The starting design is a 125-residue nanobody (VHH) with no settled place on its target, an archaeal Rieske (2Fe-2S) protein: the model cannot dock it with confidence. All structures and binding outcomes here are computer predictions, based on how a model rates the interface, and none is measured.

Target sequence: MTKIFLANYEEIPENGIKKIDFGGRPSIIIKYKGRIFAYIDVCTHLGGPLNLDNDVLRCEWHDSTFDVITGKAKSGPAPKDSKLIRLPVIIEEGKIYYVYEE

Starting nanobody: DVQLVESGGGSVQAGGSLRLSCAASGKTFSIYVMGWFRQAPGKEREGVAAGSTSGRFTYYADSVKGRFTVSLDNAENTVYLQMNSLKPEDTALYYCAALGDDTIYATDSRFYDYWGQGTQVTVSS

Computed backbone of the complex, before any changes:
């Protein structure tokens, strides 16, 4: 398993979002109810960026919404069964790492 | 609700092996991560190993890498910890933990939703 550092857990505020660049791909890290969720920052409609709007991720271009926990589309023009690309992460000693199998 | 029951703890000599089991029951379809923590007397509880129920990702503490293997049997809703080449410093109360989230919290026990009662592992020199 390979680890790539993304952010410190404590730098992300509760109900907050951090925009990062992951390997040249825009990505987001969300802290929601104390838990970390990471996604590629690309709406499933036309690729627009996402922001946290209370309890959903909302696309800035056409207002598609996605469930924070699952990444599944909830409303708007995004395809009904579509899902954001989840980044698999591990939190170790207060640090958030992207992980992948070698 | 999910309930976790550990088994397989015991006493062994240094260099020996033990296999811990943790059976999950209840709403087990909601579990995405299962793992093992341990706590020695006078020490903080620490993460030992964890894996996603998909089998795609595993975590091991540096102190156990190459000696311990976590595995999951989704048909039996059971996570195992195979512990080889045991050392006296592995002596601890081992806890099974489970999480309804696909993020692995390797070192922070606060984020795990479900816990077993613990099983003692004692390694004598």
């Amino acid at each position: 398993m390979t680890k790539i550092f993304l952010a410190n857990y404590e730098e992300i505020p509760e109900n907050g979002i951090k925009k990062i660049d992951f390997g040249g791909r825009p990505s987001i890290i969300i802290k929601y109810k104390g838990r970390i969720f990471a996604y590629i920052d690309v709406c499933t409609h036309l690729g627009g960026p996402l922001n946290l709007d209370n309890d959903v991720l909302r696309c800035e271009w056409h207002d598609s919404t996605f469930d924070v926990i699952t990444g599944k589309a909830k409303s708007g023009p995004a395809p009904k069964d579509s899902k954001l690309i989840r980044l698999p992460v591990i939190i170790e000693e207060g640090k958030i790492y992207y992980v992948y199998e070698e | 609700d999910v309930q976790l029951v550990e088994s397989g703890g015991g006493s062994v000599q240094a260099g020996g092996s033990l296999r811990l089991s943790c059976a999950a029951s209840g709403k087990t379809f909601s579990i995405y991560v299962m793992g093992w923590f341990r706590q020695a007397p006078g020490k903080e509880r620490e993460g030992v190993a964890a894996g996603s129920t998909s089998g795609r990702f595993t975590y091991y503490a540096d102190s156990v890498k190459g000696r311990f293997t976590v595995s999951l049997d989704n048909a039996e809703n059971t996570v195992y910890l195979q512990m080889n080449s045991l050392k006296p410093e592995d002596t601890a109360l081992y806890y099974c933990a489970a999480l309804g989230d696909d993020t692995i919290y390797a070192t922070d026990s606060r984020f795990y939703d479900y816990w077993g009662q613990g099983t003692q592992v004692t390694v004598s020199s």

Residues are numbered sequentially along each chain, without an antibody numbering scheme. Every replacement is made in the nanobody, on the best design so far.

Problem: T107 lies in CDR3, the third binding loop, and has no known partner. What does T107R do?

Solution: It is predicted to be neutral and is not kept. R107 rests against target E92 and E93 and forms a salt bridge with E93. The charges match, but an exposed ion pair may gain little over contact with water.

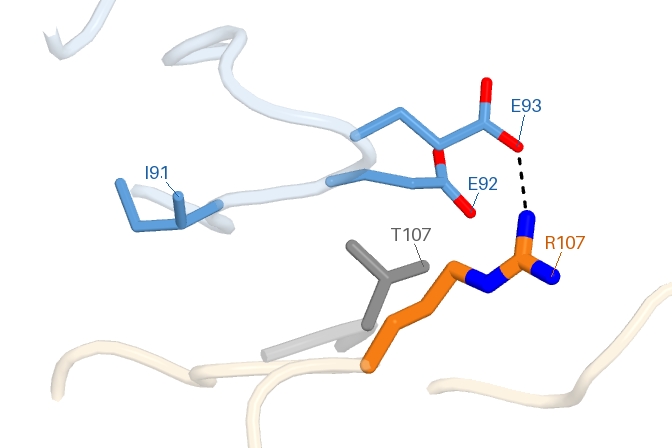
T107R beside target I91, E92 and E93, with the old side chain gray, the new one orange and target residues blue. In every panel, a dashed line is a polar contact in that particular model; the text counts only contacts that most of the models share.

Problem: L99, near the start of CDR3, also has no assignable contacts. How does the polar replacement L99Q fare?

Solution: It ranks lower than the starting design, and the pose stays uncertain. Leucine may help support the loop, though no contact shows this.

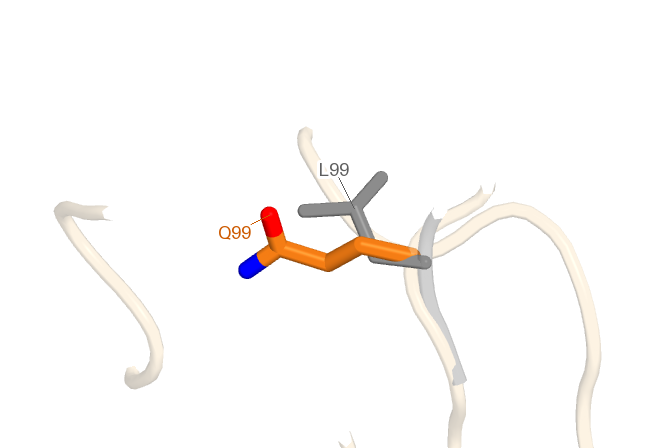
L99Q, with the old binder laid onto the new pose and no target residue close enough to draw.

Problem: Y105R trades an aromatic ring in CDR3, its partners unresolved, for a positive charge. What follows?

Solution: The replacement is computed to be unfavorable. With no reliable placement, we cannot tell whether the lost tyrosine or the added charge matters more.

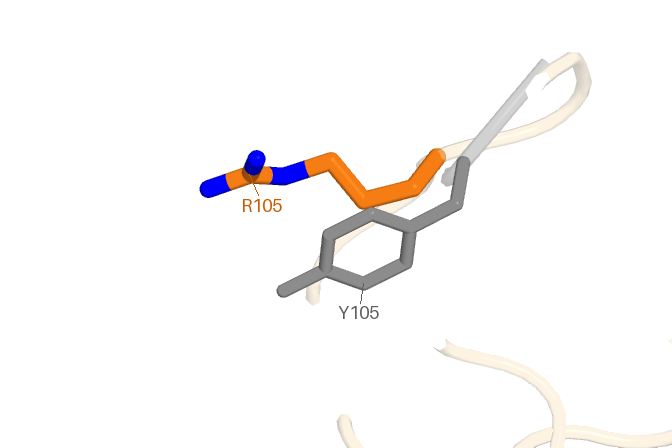
Y105R, with the old binder laid onto the new pose and no target residue within drawing range.

Problem: In CDR2, T58 has no established contact. What is the effect of an acidic side chain, T58E?

Solution: It is predicted to impair binding. The complex remains too uncertain to supply a reason.

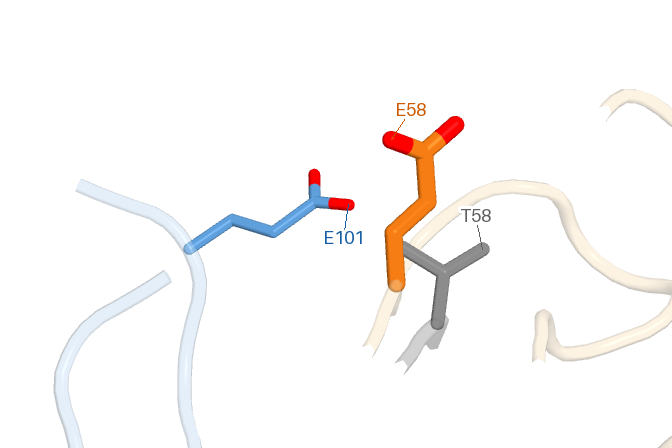
T58E near target E101.

Problem: T103 in CDR3 is likewise unplaced. How does T103D, similar in size but charged, compare?

Solution: This design ranks lower, again without a dependable pose. Aspartate cannot donate a hydrogen bond as threonine's hydroxyl can, which is one possible cost.

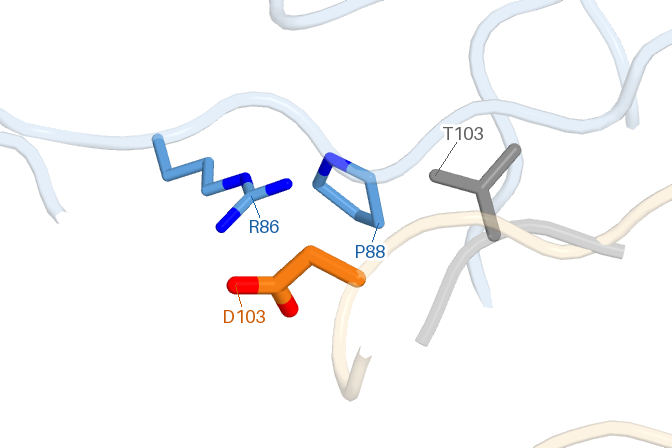
T103D near target R86 and P88, with the old binder laid onto the new pose.

Problem: L99A keeps this CDR3 position nonpolar but shrinks it, with leucine's contacts still unknown. What happens?

Solution: The model predicts a deleterious effect and settles on no pose. Since both glutamine and alanine fall short, leucine's combination of bulk and hydrophobicity may matter.

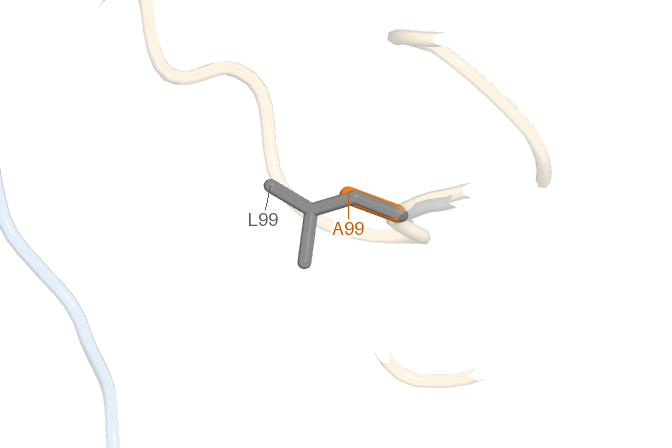
L99A, with the old binder laid onto the new pose and no target residue near enough to show.

Problem: A106 in CDR3 has no defined neighbors on the target. What comes of the longer, flexible side chain in A106M?

Solution: It is computed to be unfavorable. Docking remains unresolved, so crowding is only a guess.

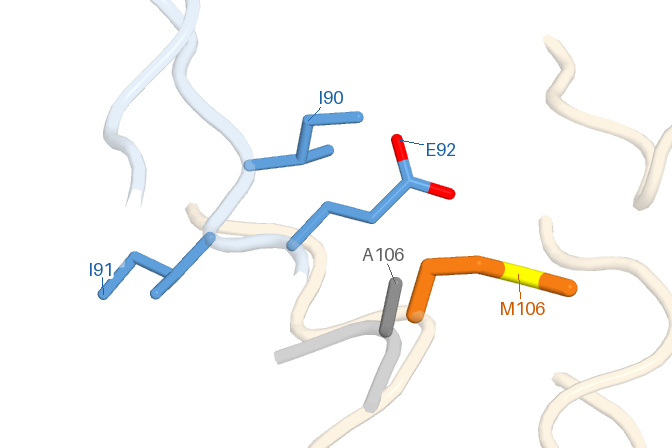
A106M beside target I90, I91 and E92.

Problem: T103I keeps the branched shape of this unplaced CDR3 residue but makes it hydrophobic. How does it rank?

Solution: It ranks lower and yields no trustworthy pose. Isoleucine and aspartate both lack threonine's hydroxyl, suggesting a role for that group.

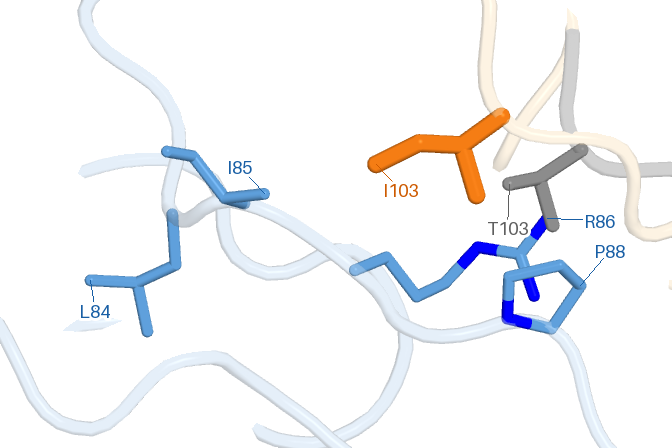
T103I near target L84, I85, R86 and P88, with the old binder laid onto the new pose.

Problem: I104 is a hydrophobic CDR3 residue whose partners cannot yet be read. What does I104R do?

Solution: Arginine is predicted to impair binding. The nanobody still lacks a convincing position, so contacts offer no explanation.

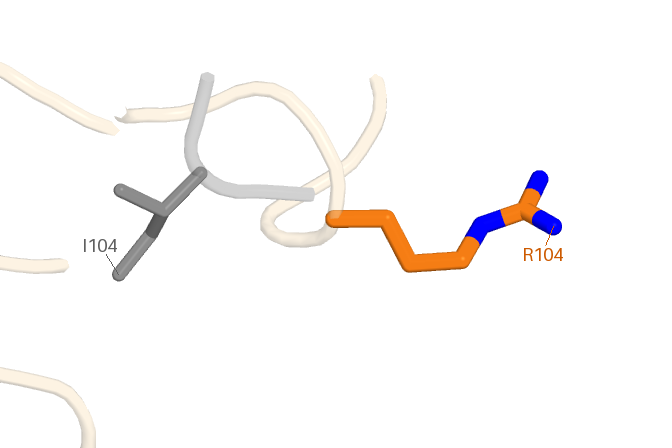
I104R, with the old binder laid onto the new pose and no target residue close enough to draw.

Problem: A106N puts a polar amide on CDR3 where alanine has no known contact. What is the result?

Solution: The design ranks lower, its pose undetermined. Methionine and asparagine differ in polarity but both exceed alanine in size, so this position may prefer a small residue.

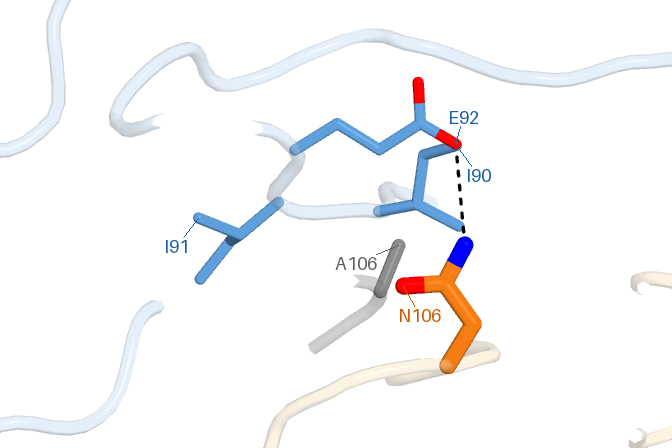
A106N beside target I90, I91 and E92.

Problem: D102 in CDR3 has no identifiable partner. What happens when D102E lengthens it by one carbon and keeps its charge?

Solution: The replacement is predicted to be beneficial and is carried forward. The nanobody now has a confident pose, in which E102 just grazes target R86. So light a contact hardly explains the gain; glutamate may instead favor a loop shape that suits the target.

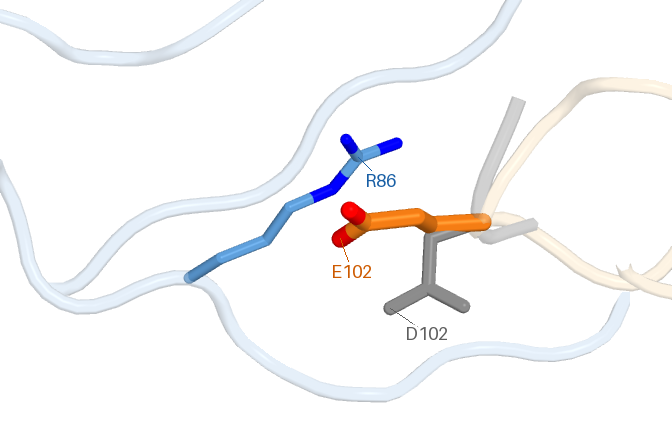
D102E near target R86.

Problem: Y112 in CDR3 makes no consistent contact with the target. What does the larger ring of Y112W do?

Solution: It ranks higher, making D102E+Y112W the best design so far. W112 has no stable target contact either, but other parts of CDR3 engage. Binder A106 gains a backbone-to-backbone hydrogen bond with target I91, while binder T107 meets target E92 and hydrogen-bonds to the backbone of E93. Tryptophan probably acts indirectly, by positioning the loop.

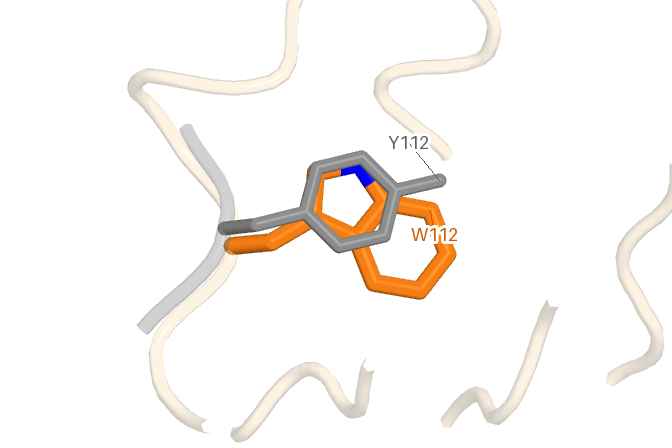
Y112W, with no target residue within drawing range.

Problem: E102 in CDR3 only brushes target R86. How does the rigid ring of E102P fare?

Solution: It is computed to be strongly unfavorable. P102 does lie against R86, but binder D101 loses its salt bridge to that arginine and binder T103 loses its hydrogen bond to it. Proline restricts the backbone and likely pulls both neighbors out of alignment.

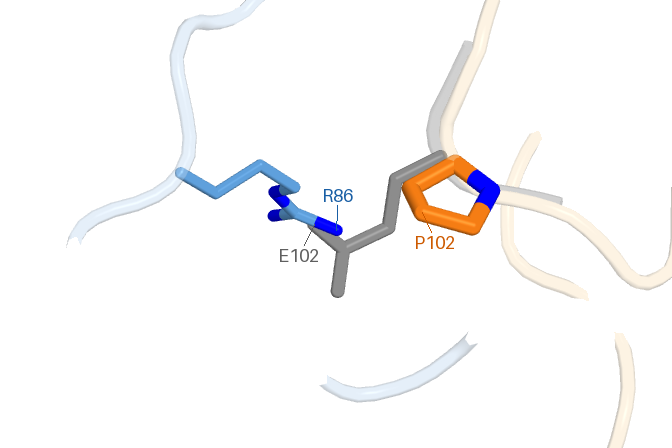
E102P beside target R86.

Problem: F111 in CDR3 leans on Y9 in a target helix, and its backbone hydrogen-bonds to target R35. What does F111N change?

Solution: It is predicted to impair binding. N111 keeps the backbone bond but loses the contact with Y9. A small amide is apparently a poor substitute for a phenyl ring against tyrosine.

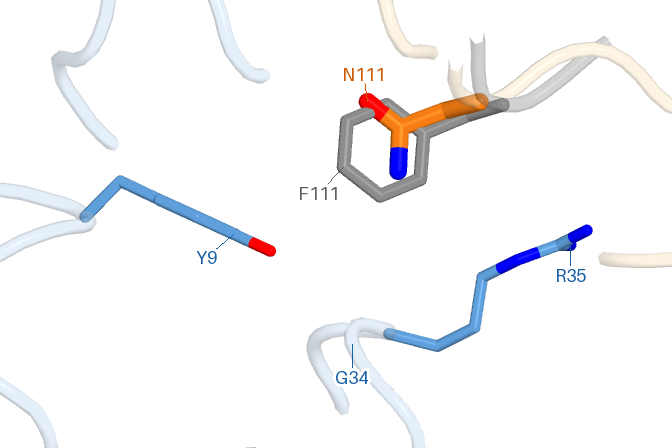
F111N with target Y9, G34 and R35.

Problem: I104 in CDR3 now pairs its backbone with target V89 and I91, and its side chain sits against I90 on the same strand. What is the effect of I104K?

Solution: The design ranks far lower, and the model can no longer place it confidently. Branched, hydrophobic isoleucine suits both strand pairing and a nonpolar neighbor. Lysine, like arginine earlier, is long and charged, and probably serves neither role well.

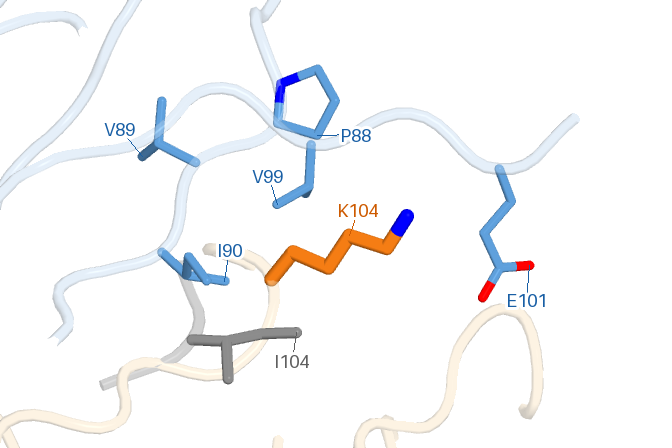
I104K with target P88, V89, I90, V99 and E101.

Problem: F57 in CDR2 spreads across target P88, V99, Y100 and E101. What happens when F57A removes its ring?

Solution: This is predicted to improve binding greatly, and it joins the best design so far. A57 nestles against target I90. Binder R56 gains contact with target P88 and a hydrogen bond to the backbone of R86, and binder T103 reaches target I91, although binder A106 loses touch with I90. Despite its contacts, the ring may have kept CDR2 from seating well.

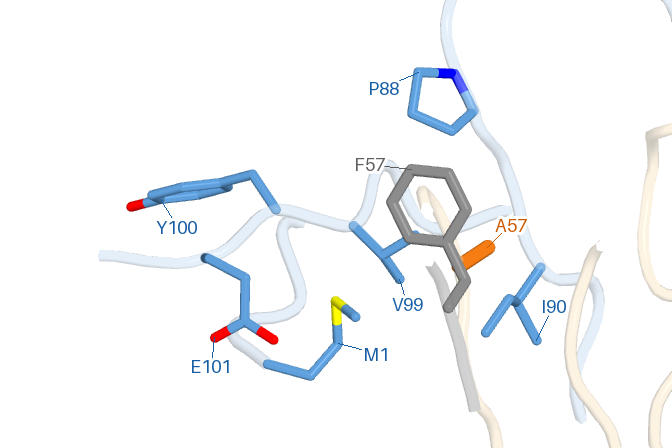
F57A with target M1, P88, I90, V99, Y100 and E101.

Problem: T58 in CDR2 now makes glancing contact with target M1 and I90. How does T58D compare?

Solution: It ranks lower. D58 skims the same residues, while binder D101 gains a salt bridge with target R35 and binder T107 loses its side-on contact with target E93. These shifts give no clear cause. Glutamate also ranked lower here, so a negative charge may be unwelcome.

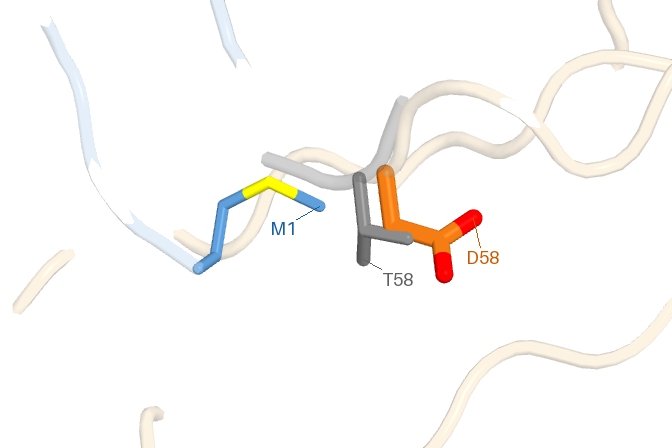
T58D near target M1.

Problem: Y105 in CDR3 lies against target R35 and I91 and hydrogen-bonds to the backbone of I36. What does removing its hydroxyl with Y105F do?

Solution: The effect is predicted to be severely deleterious. F105 still touches R35 and I91 and also reaches target Y9, but the bond to I36 is gone. The hydroxyl likely anchors the ring and satisfies a backbone group shielded from water. Arginine, tried earlier, also lacks this arrangement of ring and hydroxyl.

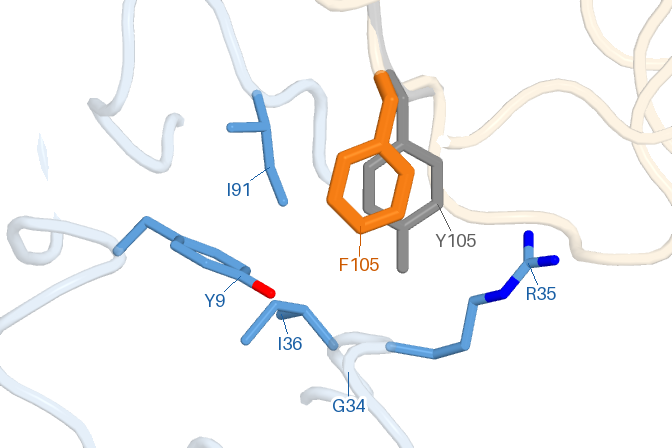
Y105F with target Y9, G34, R35, I36 and I91.

The best design overall is F57A+D102E+Y112W, which ranks far higher than the start and has a confidently modelled interface.

Final nanobody: DVQLVESGGGSVQAGGSLRLSCAASGKTFSIYVMGWFRQAPGKEREGVAAGSTSGRATYYADSVKGRFTVSLDNAENTVYLQMNSLKPEDTALYYCAALGDETIYATDSRFWDYWGQGTQVTVSS

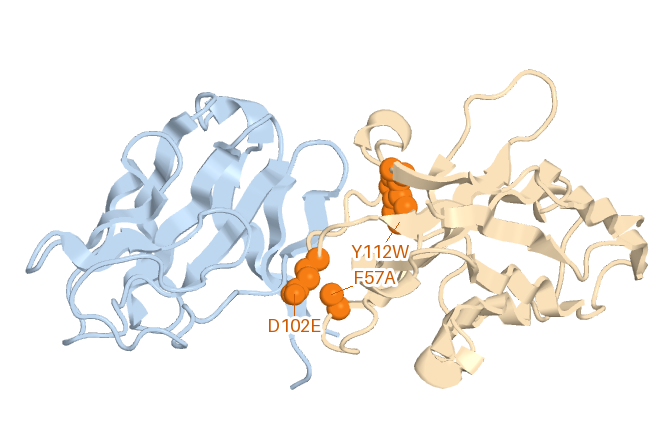
The whole final complex, with the target pale blue, the binder pale orange and the side chains that differ from the start as orange spheres.

Against this target, the predictions favor a CDR3 that runs along the strand from V89 to E92. Binder I104 and A106 pair with its backbone, with a branched hydrophobic side chain preferred at 104 and a small one at 106. Binder T107 meets target E92 and E93, where an added salt bridge brought no predicted gain in the starting design. Hydroxyls are favored at binder T103 and Y105, which both hydrogen-bond to the backbone of target I36, with T103 also bonding to R86.

The target's arginines are met by acidic binder residues, R86 by D101 and R35 by D113, while target Y9 appears to want an aromatic partner at binder 111. In CDR2, the predictions favor alanine at 57, which joins Y59 against target I90 as R56 reaches target R86 and P88. Binder L99, E102 and W112 seem to help mainly by shaping CDR3.

The predictions argue against a bulky ring at binder 57, acids at 58, proline at 102, positive charge at 104 or 105, larger side chains at 106, and losing the hydroxyl at 103 or 105 or the hydrophobic bulk at 99 or 111.